# A nanobody against a bacterial acyl-CoA thioester hydrolase

The site on this bacterial acyl-CoA thioester hydrolase posed a mixed chemical problem. Aromatic and aliphatic side chains, which favor burial, lay beside charged ones, which need water or a polar partner. A binder had to cover the first kind without stranding the second. All structures and outcomes here are unverified predictions from a structural model.

Target sequence: MGEYRAKVRPEWIDYNGHLSEPYYVLVFGDATTALMDRTGIDPEYRQRNDASLYTVEAHVRYLHEVGPDAELVVSTAVLDVGIKKLRLCHEMRAGGELVATEELLCLHVTAGRTSAFPGEIARRLGRHLAPLPDYAGRAIA

Starting nanobody: QVQLQESGGGLVQAGGSLRLSCAASGSNLSKALMGWYRQAPGKQREFVAISVGGFTNYAGSVKGRFTISRDNAKNTVYLQMNSLEPEDTAVYYCNVYYVGEDYWGQGTQVTVSA

Numbering runs sequentially along each chain, not by an antibody scheme. At the start, binder L33 and Y97 lay against target W12 and L26. Binder Y37, F47, I50 and N57 gathered around target E11, while CDR3 reached target Y4, R9, D30 and T33.

## CDR3 and the neighboring CDR2 loop

Step 1 combined F55L in CDR2 with Y98F and G100N in CDR3. Binder F55 had rested on target P22, Y98 had grazed target D30, T33 and R46, and the backbone of G100 had hydrogen-bonded to target Y4. The prediction was that these swaps may render the binder far less potent than the starting design. No reliable pose emerged, and they were dropped. Glycine allows backbone shapes that other residues resist, making G100N a suspect, though it was not isolated.

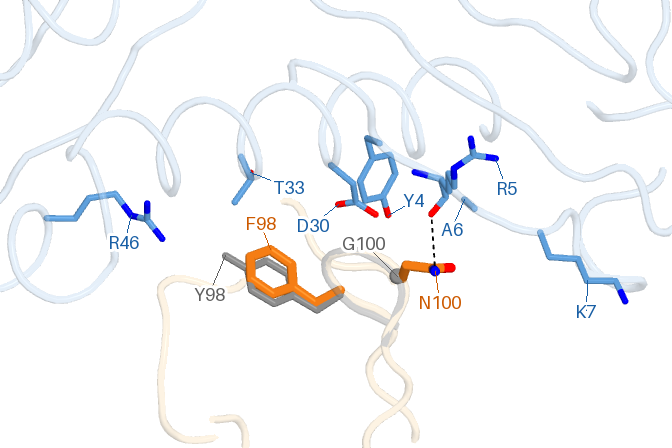
Binder G100N and Y98F near target Y4, D30, T33 and R46, with old side chains gray, new ones orange and target residues blue. Each close-up shows one of several predicted models, with close polar atoms joined by dashes; the text counts only contacts that most of the models share.

Step 2 tried Y98F alone, removing the hydroxyl from a ring at the edge of the interface. Once it was introduced, the modelled interaction persisted essentially unaltered. F98 brushed only target D30, against which binder V99 now also packed. The hydroxyl appeared dispensable, so this swap alone could not explain step 1. The starting design was retained.

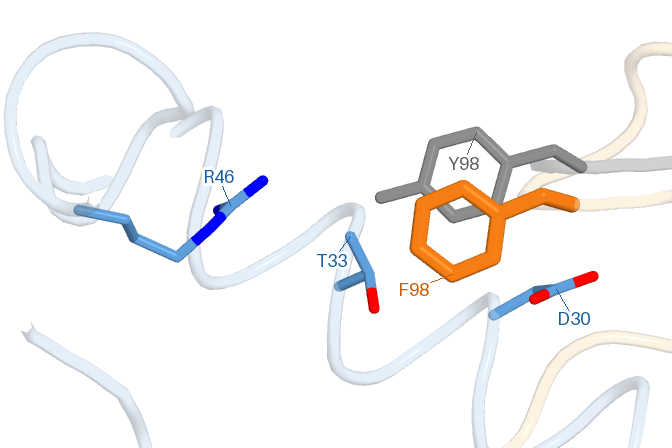
Binder Y98F beside target D30, T33 and R46.

Step 3 paired Y97R with Y98L. Binder Y97 had packed against target R9, W12 and L26, whereas Y98 made only glancing contacts. So, the variant versus the working design: it was predicted to bind far more weakly, and was discarded. It had no credible pose. Arginine would replace a ring with positive charge beside target R9, a plausible cause, although Y98L may have contributed.

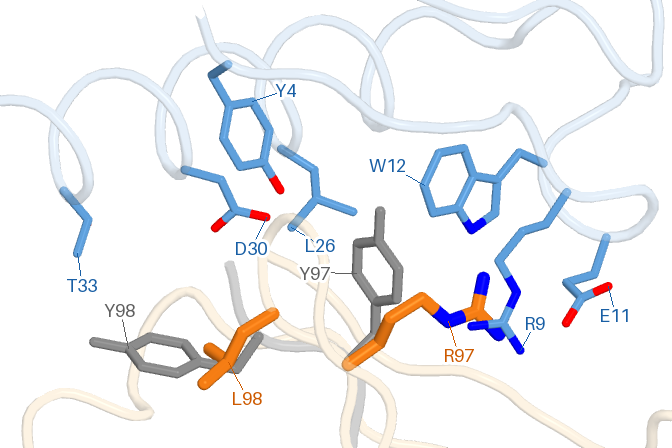
Binder Y97R and Y98L, overlaid on the earlier pose, near target R9, W12, L26 and D30.

## Around target W12, Y23 and L26

Step 4 made T56A, trimming a CDR2 residue with no persistent target contact. Predicted binding after the swap: improved, tentatively. A56 made no steady contact either, and binder L33 lost its packing on target Y23, so the contacts did not explain the gain. T56A entered the working design.

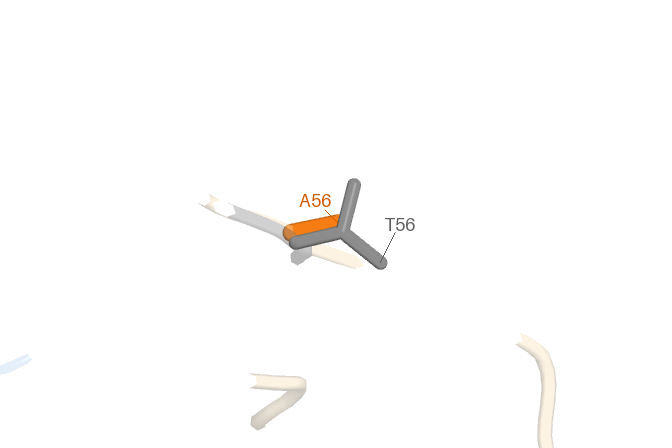
Binder T56A, with no target residue close enough to be drawn.

Step 5 combined L33I in CDR1 with F55H. Binder L33 had sat against target W12 and L26, and F55 against target P22. According to the model, the pair may leave the binder much less potent than the working design. The pose became uncertain, and neither swap was kept. Isoleucine branches closer to the backbone than leucine and might fit this patch poorly, but the more polar histidine could also have mattered.

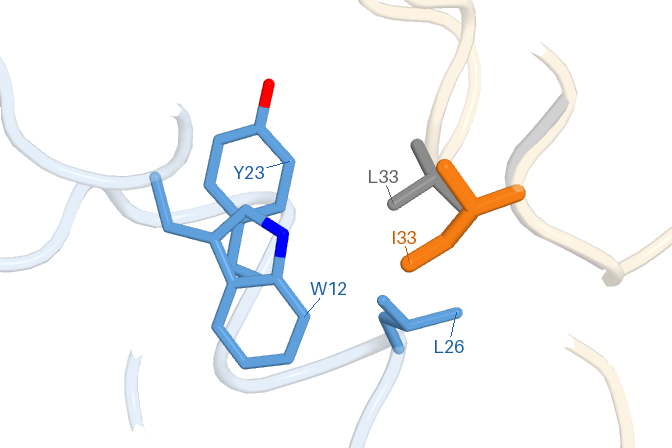
Binder L33I, overlaid on the earlier pose, facing target W12, Y23 and L26.

Step 6 shortened two side chains with L33V and V99G. Besides the L33 packing, this involved binder V99, which touched target T33 and hydrogen-bonded to target D30 through its backbone. Once both were introduced, the computed interaction weakened sharply. No dependable pose was found, and the pair was set aside. Both swaps removed nonpolar surface, and glycine may also have loosened CDR3.

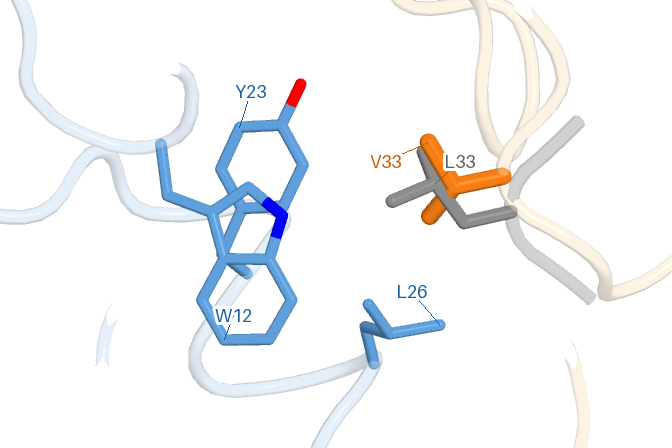
Binder L33V near target W12, Y23 and L26.

Step 7 joined L33V to G100S and D102E. The old residues had supplied the packing on target W12 and L26, the backbone bond to target Y4, and a salt bridge to target R9, respectively. So, this variant versus the working design: much weaker predicted binding. It lacked a convincing pose and was dropped. Every variant replacing L33 had fared badly, suggesting that leucine's reach and shape mattered, but each had carried other swaps.

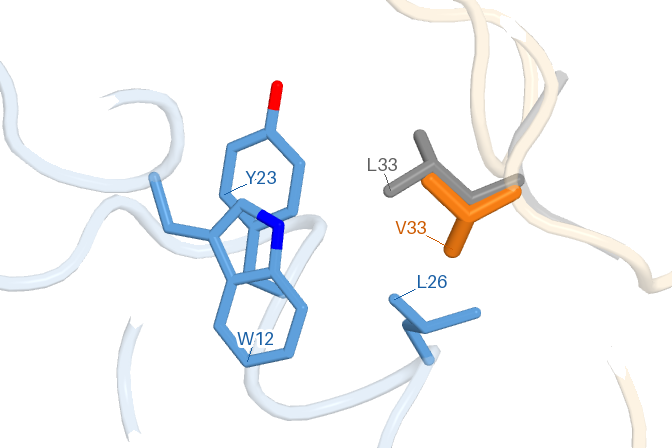
Binder L33V, overlaid on the earlier pose, beside target W12, Y23 and L26.

## CDR2 and the target surface from E11 to L26

Step 8 introduced G53F and N57K. Binder G53 had no lasting target contact, while N57 hydrogen-bonded to the backbone of target E11. Expected binding after the pair: improved, tentatively. F53 now packed on target V25 and L26. K57 kept the E11 backbone bond, added one to the backbone of target I13, and lay against E11. Covering nonpolar surface with a ring and placing lysine near an acid were both plausible benefits, which this step could not separate. Both swaps were carried forward.

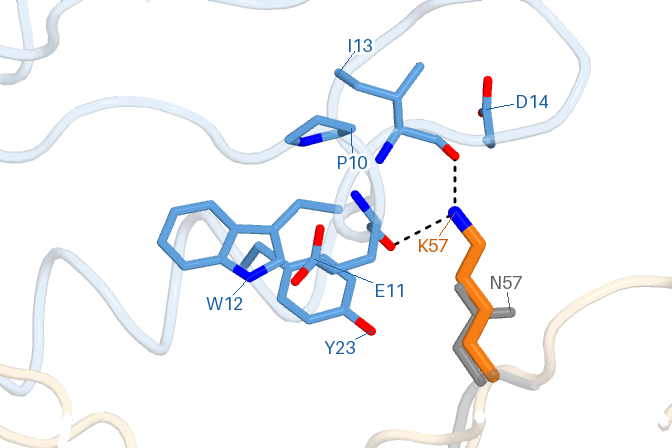
Binder N57K near target E11, W12, I13 and Y23.

## The contacts with target P22, D30 and R9

Step 9 paired F55G with V99F. Binder F55 had covered target P22, and V99 had packed on target D30 and T33 while keeping its backbone bond to D30. These swaps may render the binder far less potent, the model indicated. With no trustworthy pose, they were left out. Glycine might have made CDR2 too flexible, or the new ring might have fitted poorly beside the target helix.

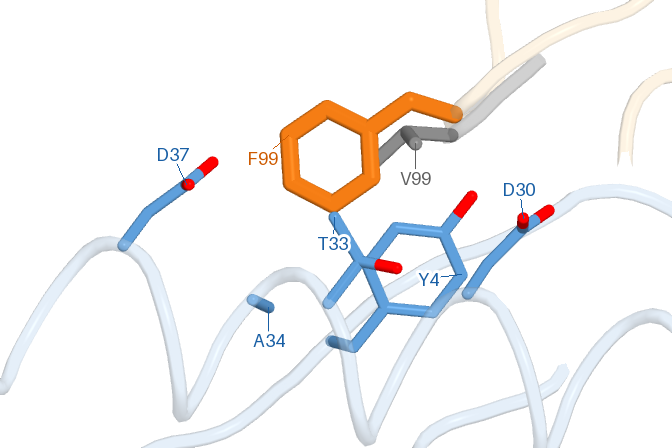
Binder V99F near target Y4, D30, T33, A34 and D37.

Step 10 made V99Y alone, replacing the valine that lay on target D30 and T33. Once it was introduced, the predicted interaction stayed about the same. Y99 kept the backbone bond, packed on target Y4, D30, T33, A34 and D37, and hydrogen-bonded to D37. Binder F53 also reached target P22. There was evidently room for a ring, so bulk alone was an unlikely explanation for step 9. The extra contacts may have been offset by the cost of stripping water from acidic groups. V99 stayed.

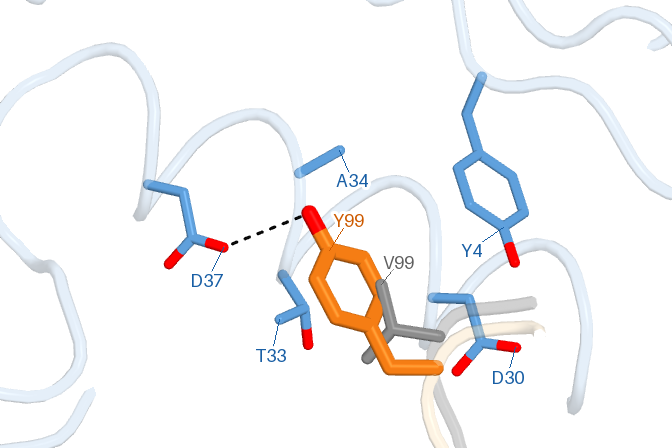
Binder V99Y beside target Y4, D30, T33, A34 and D37.

Step 11 made D102W, exchanging the aspartate paired with target R9 for a large, neutral ring. So, D102W versus the working design: the variant was predicted to bind far more weakly. No reliable pose remained, and D102 was kept. Lost charge pairing, added bulk or both were the likely cause. Glutamate had preserved the charge in step 7, but the accompanying swaps obscured whether it could serve.

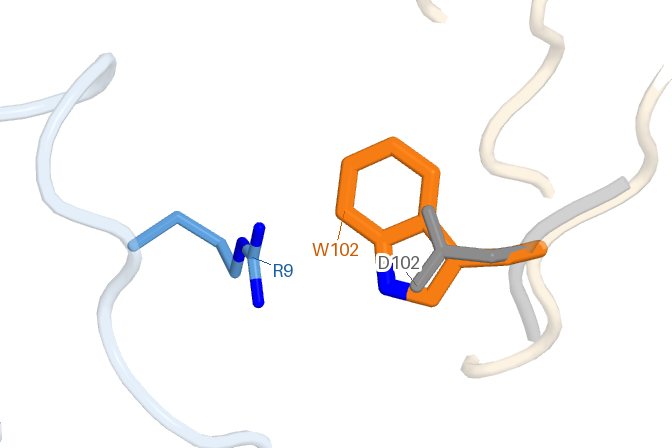
Binder D102W near target R9.

Step 12 lengthened a CDR3 amide with N95Q. Binder N95 had only skimmed target R9. Computed binding after the swap: unchanged, tentatively. Q95 was similarly marginal, although binder L33 regained contact with target Y23. The longer side chain apparently found no useful partner, and it was not adopted.

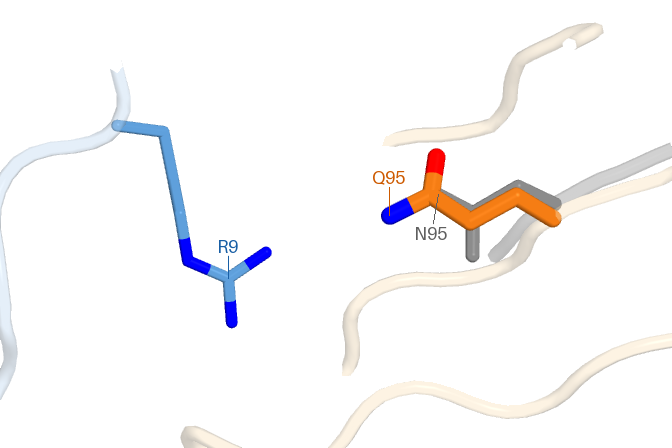
Binder N95Q beside target R9.

Step 13 tested F55L alone, replacing the ring on target P22 with an aliphatic side chain. The model suggested that this may leave the binder about equally potent. L55 still packed on P22, so that contact did not seem to need an aromatic ring. F55 was retained. With Y98F also tolerated alone, suspicion for step 1 fell more heavily on G100N, although the background had since changed.

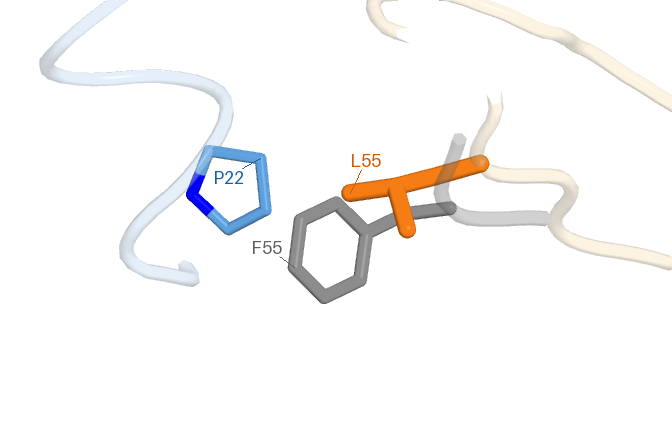
Binder F55L against target P22.

## Positions across the CDR loops

Step 14 combined L29F, F55S and the reversion K57N. Binder L29, in CDR1, had no steady target contact, F55 lay on target P22, and K57 bonded to the backbones of target E11 and I13. Once these were introduced, the modelled interaction strengthened. F29 stayed clear of the target, S55 still touched P22, and N57 kept only the E11 backbone bond. Binder L33 again packed on target Y23. These contacts did not clearly explain the gain, and no single swap could be credited. Lysine's extra contacts seemed dispensable, indirectly favoring G53F as the useful swap in step 8. All three swaps entered the working design.

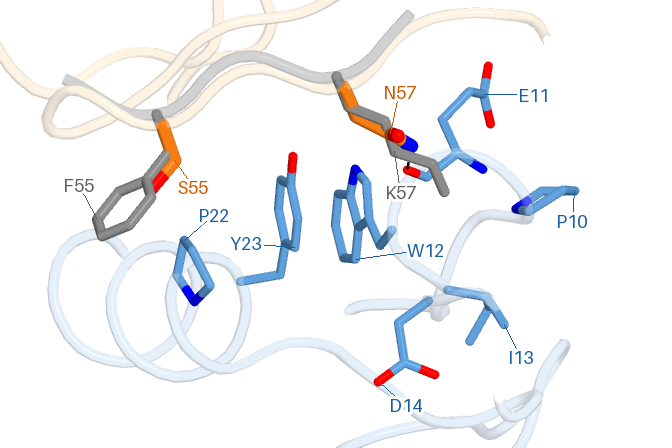
Binder K57N and F55S near target E11, I13, P22 and Y23.

Step 15 made G100P at the glycine whose backbone bonded to target Y4. So, G100P versus the working design: far weaker binding was predicted. The variant had no credible pose and was dropped. Proline restricts the backbone and lacks an amide hydrogen. Asparagine and serine had also appeared here only in poorly faring variants, consistent with a loop shape that needs glycine.

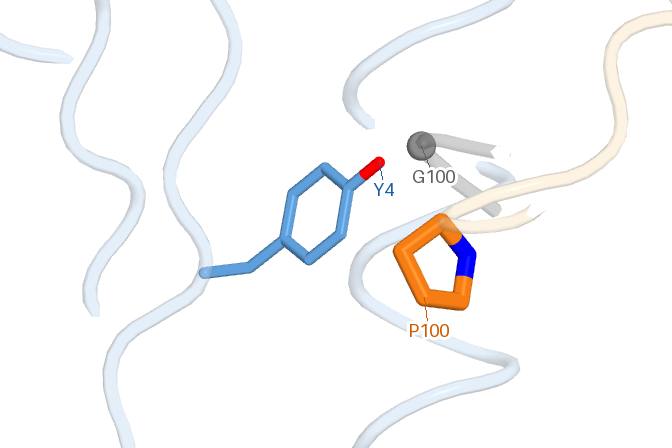
Binder G100P, overlaid on the earlier pose, beside target Y4.

## What the target favors

The best design came from step 14 and carried L29F, G53F, F55S and T56A, with N57 restored. It was predicted to bind far better than the start, with a confidently modelled interface.

Final nanobody: QVQLQESGGGLVQAGGSLRLSCAASGSNFSKALMGWYRQAPGKQREFVAISVFGSANYAGSVKGRFTISRDNAKNTVYLQMNSLEPEDTAVYYCNVYYVGEDYWGQGTQVTVSA

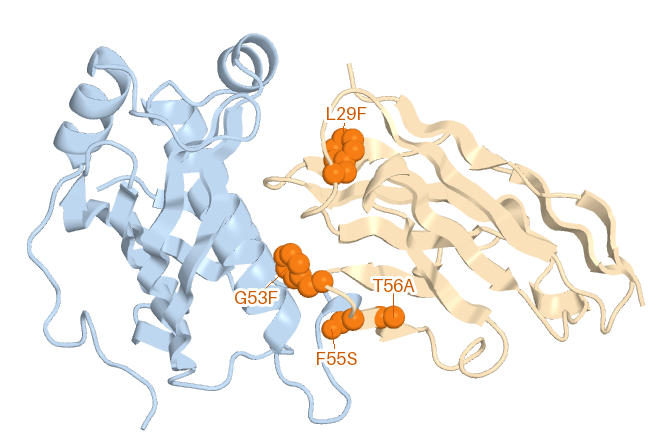
The final complex, with the target pale blue, the binder pale orange and side chains that differ from the start as orange spheres.

The predictions favor nonpolar cover for target W12, Y23, V25 and L26, supplied by binder L33, F53 and Y97 with help from I50 and V52. Around it, they favor D102 paired with target R9, backbone bonds from V99 to target D30 and from G100 to target Y4, and a hydrogen-bond donor at 57 for the backbone of target E11. Binder Y37 and F47 also met E11 but were never varied.

Binder positions 55, 95, 98 and 99 allowed some variation, and neither a ring on target P22 nor extra contacts at 99 appeared necessary. A56 was favored for reasons the contacts left unexplained. The clearest things to avoid are proline at 100 and a bulky, neutral residue at 102. Combined swaps also argue, less firmly, against isoleucine or valine at 33, arginine at 97, and any replacement of G100.